The starting design is a helical minibinder of 85 residues, modelled against a lysozyme inhibitor LprI-like N-terminal domain-containing protein from Paraburkholderia.

The target sequence, which may be one domain of that protein, is: MLANCDANQMSLNFCAWRDRVVAEQKLQDVVEDKSAKFPSCKARLEKKIAGWKKRRDASCKKSAEVKYGGGSILPMEIAACQTAETDHMTKVVGSIRRCD

The starting binder sequence is: SPEQIGKELVEGFGSYELATAFAYANSKIQFEAAKERGSFTPQEKQDILFYGEVAQIVADEGELESAEEVRKLRAEVAVELAKHD

Co-folded model of the target and the binder:
Amino acid sequence: MLANCDANQMSLNFCAWRDRVVAEQKLQDVVEDKSAKFPSCKARLEKKIAGWKKRRDASCKKSAEVKYGGGSILPMEIAACQTAETDHMTKVVGSIRRCD
Amino acid sequence: SPEQIGKELVEGFGSYELATAFAYANSKIQFEAAKERGSFTPQEKQDILFYGEVAQIVADEGELESAEEVRKLRAEVAVELAKHD
Repeated sequence: MLANCDANQMSLNFCAWRDRVVAEQKLQDVVEDKSAKFPSCKARLEKKIAGWKKRRDASCKKSAEVKYGGGSILPMEIAACQTAETDHMTKVVGSIRRCD
Repeated sequence: SPEQIGKELVEGFGSYELATAFAYANSKIQFEAAKERGSFTPQEKQDILFYGEVAQIVADEGELESAEEVRKLRAEVAVELAKHD
């Protein structure tokens, strides 16, 4: 039932959340890779990601609420926004060449 | 049924933690938006309560520490919805 993303709103929400889980795993993988290559960066990078995550969540919540106001579509739109922001941060982290 | 949906979510996400987080978020996000607006539609009430129950069932079955946080949300929802009856 849930695997058919177009079947109903619950399935749409499930698929959007699954996509976010995948995107977050990709980001975590890149963060771990950079932390292994640049061990002195680990604490700074973790702090940067934690701060960014708070801003992502606030921004995505605000954006979705402005666009839709409420209802069952809201969790799906927040998750989609978070996925896009997470994919972007993955690229940012992936481009890090030193601790600065 | 909440039990069946909880089972499907655990199977779909592969973990009790992710399934609980999904249901909890779907309840909390809709609840907070409606509370800020100051009104709840019948569909919003139904969704908020349904997802809250699913979250509780899955969190309890998985013996998750998050079961307490789910319980707190459900209590807050019950109090707030009573004001709008």

Helix 2 of the binder runs through the middle of the interface. Its F22 and A25 lie against target W17, its N26 hydrogen-bonds to target N13, and its I29 meets the nonpolar patch of target L74, P75 and I78. Further along, binder Q30 reaches a glycine-rich target loop, E32 pairs with target K61, and E36 sits near the like-charged target E65. Helix 1 sets I5, E8, L9 and F13 against a surface formed by target L2, M10, F14 and W17, while F50 and Y51 of helix 3 rest on target M10. All structures here are predictions, and each change in binding is computed from them rather than measured.

Each step makes a substitution in the template, the best design so far. The first is Q30->K in helix 2, and predicted affinity is far lower. The glutamine lies against target G71, S72 and P75 and hydrogen-bonds to the backbone of S72. With lysine, the binder cannot be placed reliably on the target. A plausible reading is that this uncharged patch offers little to compensate for stripping water from a charged amine.

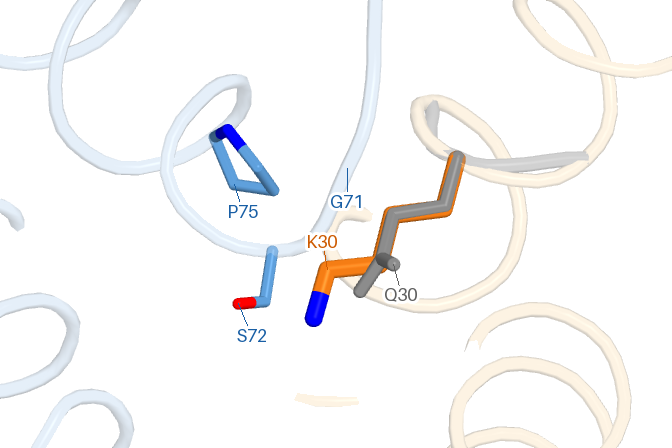
Q30->K, laid onto the earlier design's pose, is shown beside target G71, S72 and P75, with the old side chain gray, the new one orange and target residues blue. Only one of the repeated predictions is pictured each time, with dashes for its possible hydrogen bonds; the discussion ignores those that don't recur across predictions.

With F22->K, earlier in the same helix, the binder is predicted to bind much more weakly. The phenylalanine ring nestles against target N13, F14 and W17, whereas the lysine variant has no dependable binding geometry. Placing a positive charge in this largely aromatic site is probably costly, and the template keeps F22.

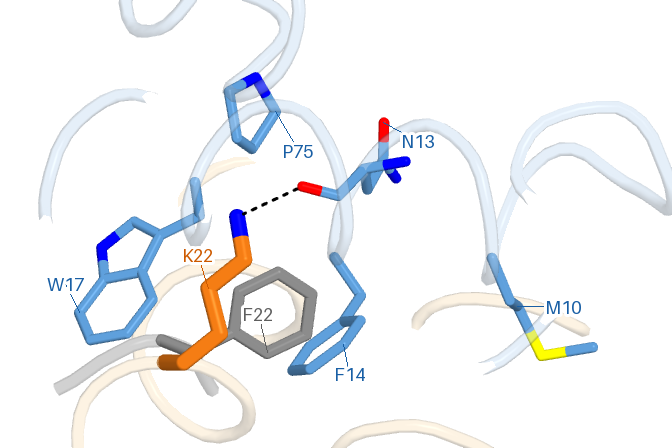
F22->K is shown with target M10, N13, F14, W17 and P75.

F22->N, at the same position, leaves predicted affinity about the same. Asparagine still touches target W17 but no longer reaches N13 or F14. Since a small neutral residue can stand in for the ring, the lysine result more likely reflects its charge or length than the loss of aromatic contact. The template is unchanged.

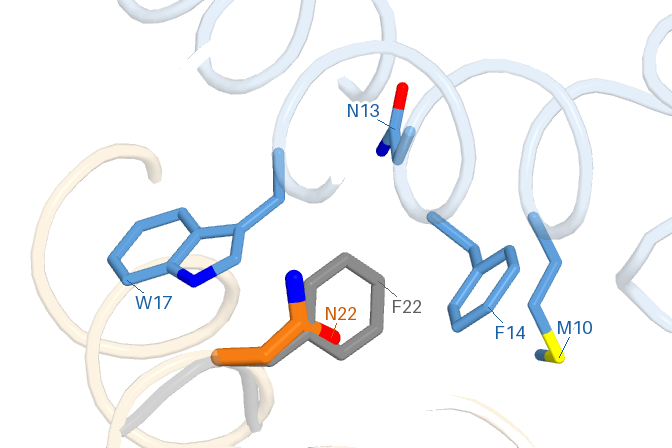
F22->N is shown among target M10, N13, F14 and W17.

The next step is E32->Y, and the modelled interface deteriorates sharply. In the template this helix 2 glutamate forms a salt bridge with target K61; with tyrosine, no trustworthy arrangement of the complex emerges. Either the lost charge pair or the added bulk could be responsible, and this substitution does not separate them. E32 stays.

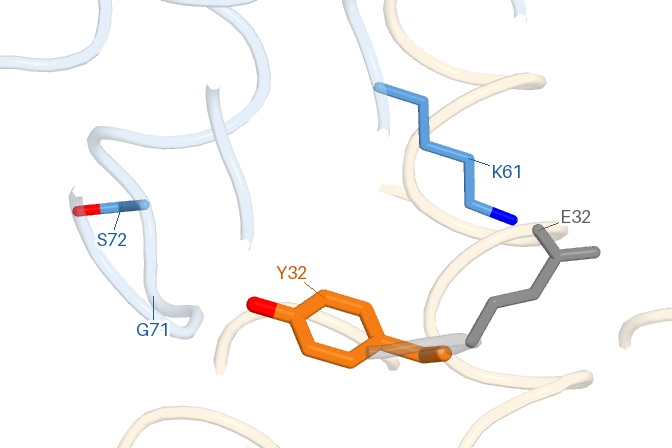
E32->Y is overlaid on the earlier design's pose, with target K61, G71 and S72.

L18->A makes no appreciable difference to predicted affinity. The leucine, near the beginning of helix 2, only grazes target V21, and alanine has no persistent partner on the target. Such a marginal contact appears to contribute little in this setting. The substitution is not carried forward.

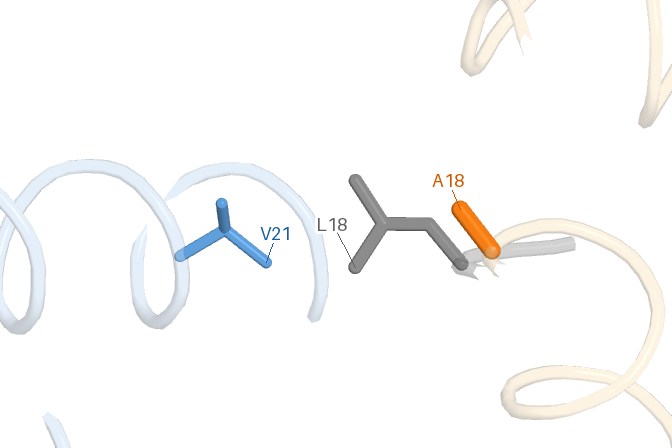
L18->A is shown next to target V21.

At the other end of helix 2, R37->H also leaves predicted affinity essentially unchanged. Arginine makes a glancing contact with G69 in the target loop, and histidine makes no lasting contact at all. That light touch therefore seems dispensable, though with nothing gained the template retains arginine.

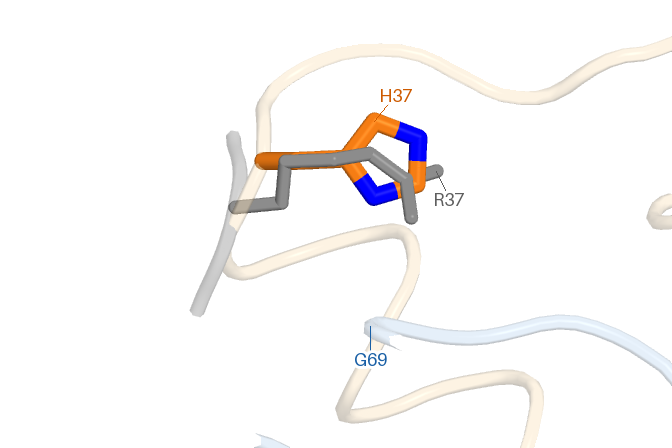
R37->H is shown next to target G69.

When the substitution is R37->Q, predicted affinity decreases greatly. The variant has no reliable placement on the target, although the arginine it replaces only brushes target G69. The contacts do not explain this, particularly as histidine gives up the same contact without penalty. The starting design remains the template.

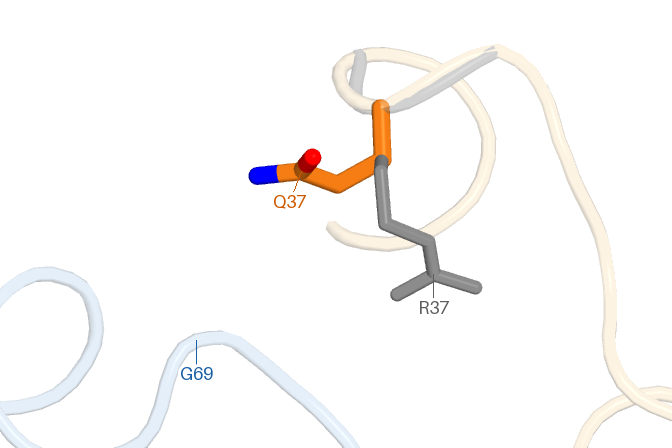
R37->Q is overlaid on the earlier design's pose, near target G69.

Q30->I comes next, and the binder is predicted to bind more tightly. Isoleucine covers the same target residues as glutamine, G71, S72 and P75, but cannot make the hydrogen bond to the S72 backbone. Elsewhere, binder L9 gains a contact with target F14. A branched hydrocarbon may suit the proline ring and adjacent loop well enough to outweigh the lost bond, which would also fit the poor showing of lysine here. This variant becomes the template.

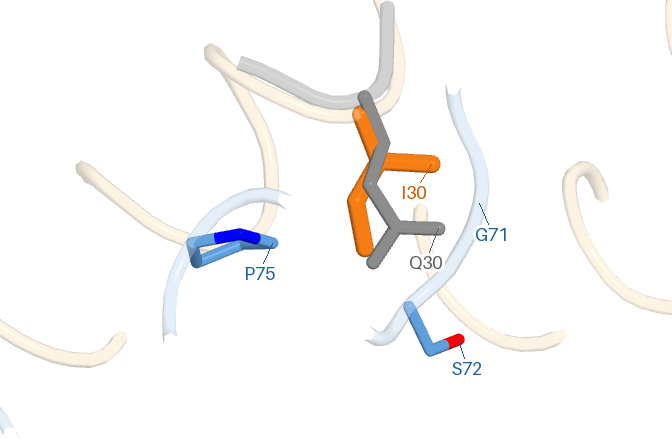
Q30->I is shown against target G71, S72 and P75.

On the template carrying I30, E8->D in helix 1 leaves the modelled interface about as favorable as before. Both glutamate and aspartate rest against L2, near the target's N terminus. The side chain loses a methylene but keeps its charge and its partner, which probably accounts for the tolerance. E8 is retained.

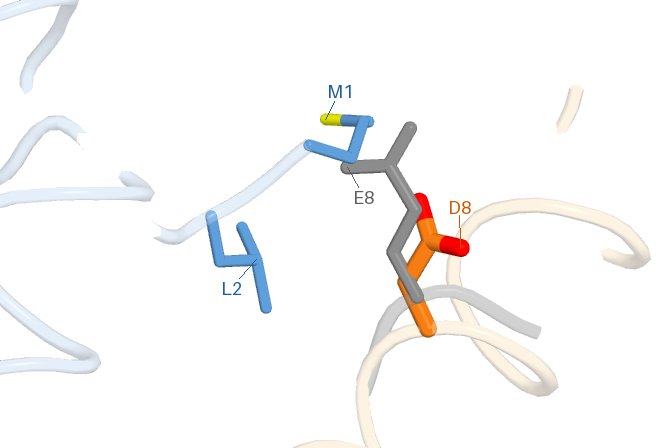
E8->D is shown with target M1 and L2.

One helical turn away, I5->K gives lower predicted affinity. Isoleucine lies against target M10, and lysine still reaches that residue. The difference presumably lies in the quality of the contact, since a flexible chain with a charged tip is a poorer match for methionine than a compact nonpolar group. The template keeps I5.

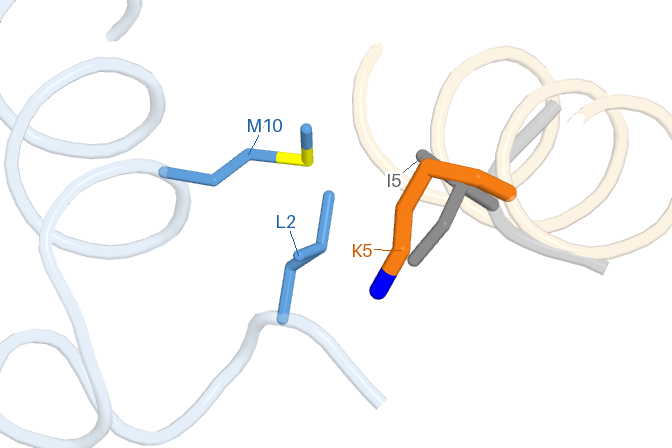
I5->K is shown with target L2 and M10.

With E8->M, predicted affinity decreases. Methionine preserves the contact with target L2 and extends to target M1, so touching more of the target does not help in this case. Taken with the tolerated aspartate, the result suggests that an acidic or polar group is more useful here than extra nonpolar contact with a chain end that may be mobile. The substitution is dropped.

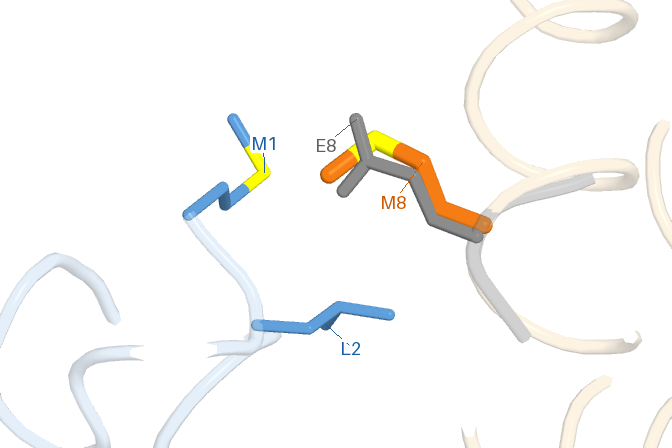
E8->M is shown beside target M1 and L2.

The following step places A21->E in helix 2, and predicted affinity is higher. Alanine and glutamate alike only skim target W17, so the direct contacts do not account for the gain. Longer-range attraction to basic residues on that target helix is conceivable, but no new salt bridge is seen. E21 joins I30 in the template.

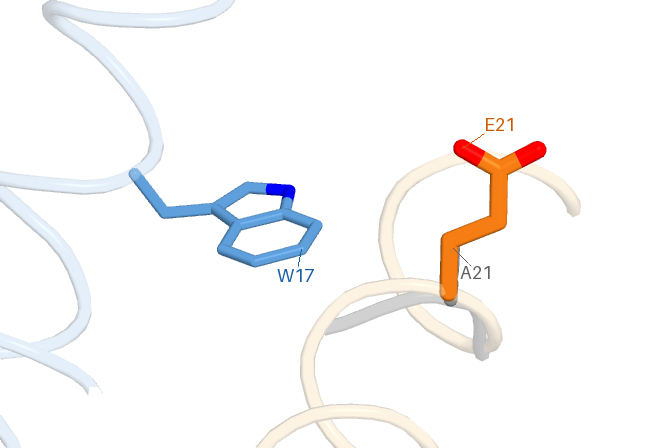
A21->E is shown next to target W17.

With N26->Q, in the middle of helix 2, the modelled interface improves. Glutamine keeps both roles of the asparagine, hydrogen-bonding to target N13 and leaning on target P75. Because the partners are the same, the extra methylene may simply let the amide reach N13 with better geometry or fill the space more snugly. The template now carries E21, Q26 and I30.

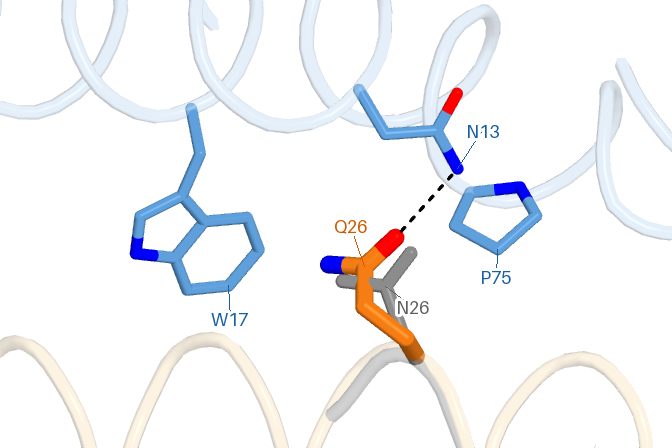
N26->Q is shown among target N13, W17 and P75.

In helix 3, E44->T has little effect on predicted affinity. In the current template the glutamate sits against target G71 and hydrogen-bonds to its backbone, while the shorter threonine scarcely reaches that glycine. The bond may be worth little overall because water can satisfy the same groups. The template keeps E44.

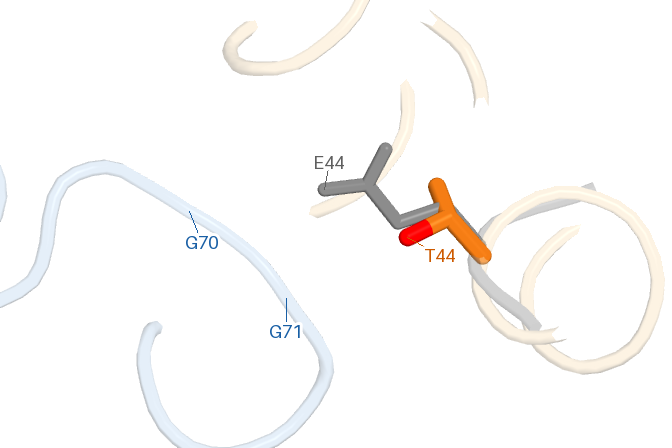
E44->T is shown with target G70 and G71.

The F13->L variant is predicted to bind more weakly. From helix 1, the phenylalanine of the current template spans target F14, W17 and R18, whereas leucine touches only F14. Binder E8 gains a hydrogen bond to the backbone of target L2, but this does not make up the difference. Nonpolar character alone seems insufficient at this position, where a broad ring can bridge neighboring turns of the target helix. F13 stays.

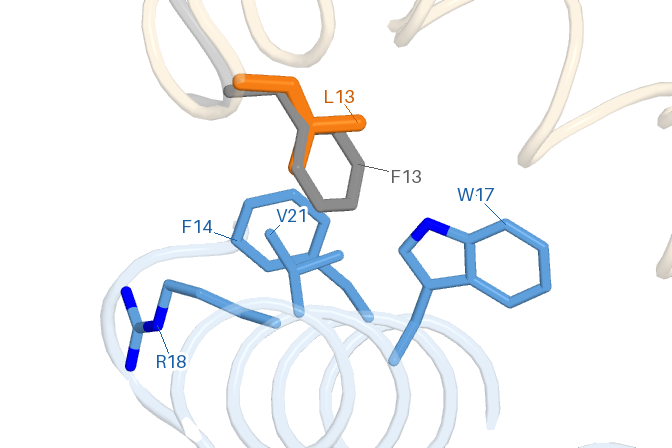
F13->L is shown with target F14, W17, R18 and V21.

After A25->W in helix 2, predicted affinity is much lower. Both alanine and tryptophan contact target W17, and the much larger side chain finds no new partner. The likely explanation is crowding: a methyl group lets the helix approach the target's indole closely, while a second indole would be hard to accommodate. Alanine is kept.

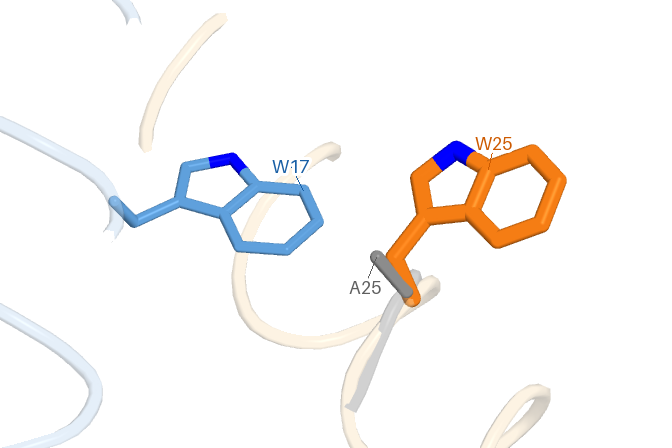
A25->W is shown against target W17.

With I30->N, the modelled interface deteriorates greatly. Asparagine hydrogen-bonds to the backbone of target G71 but gives up the close fit of isoleucine against G71, S72 and P75. The losses extend to the other helices, as binder L9, E44 and F50 lose their packing against target F14, G71 and M10, respectively. Asparagine is shorter than the original glutamine and more polar than isoleucine, so it may cover this patch too poorly to keep the binder seated in the same way. The template retains I30.

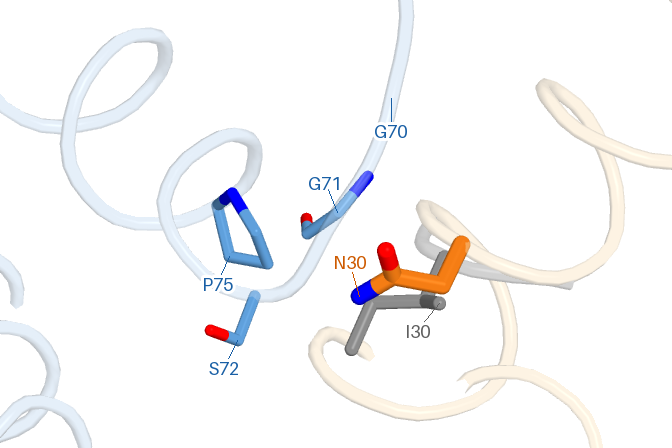
I30->N is shown with target G70, G71, S72 and P75.

The best design overall is A21->E/N26->Q/Q30->I. Its predicted affinity is far higher than that of the starting design, and its interface is modelled with confidence.

Its sequence is: SPEQIGKELVEGFGSYELATEFAYAQSKIIFEAAKERGSFTPQEKQDILFYGEVAQIVADEGELESAEEVRKLRAEVAVELAKHD

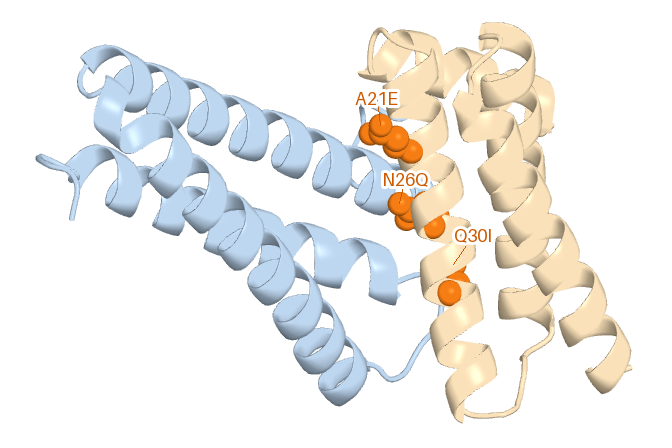
The whole final complex is shown with the target pale blue, the binder pale orange and the side chains of A21->E/N26->Q/Q30->I as orange spheres.

For this target, the predictions favor a binder whose central helix links the aromatic surface around target F14 and W17 to the patch around target P75. Binder position 30 does best with isoleucine, a branched nonpolar side chain covering target G71, S72 and P75. Position 26 does better with glutamine than asparagine as the partner of target N13. Facing target W17, the predictions prefer a broad aromatic ring at binder position 13 and a small residue at 25, and accept either phenylalanine or asparagine at 22. Glutamate is favored over alanine at 21, for reasons the contacts leave open.

Around this core, the predictions favor a nonpolar residue at binder position 5, against target M10, and an acidic one at 8, beside target L2. Binder L9, I29, F50 and Y51 add nonpolar contacts, although no step tests them. The contacts of binder L18 and E44 appear dispensable where tested, though L18 sits more firmly on target V21 in the final design. Glutamate is preferred to tyrosine at binder position 32 in the starting design, but its salt bridge with target K61 is not among the final contacts.

The substitutions to avoid, by these predictions, are lysine at binder positions 5, 22 and 30, bulky aromatics at 25 and 32, methionine at 8, leucine at 13, asparagine at 30 and, without an evident structural cause, glutamine at 37. Along the target's glycine-rich loop, the predictions favor close nonpolar coverage over a hydrogen bond to the backbone.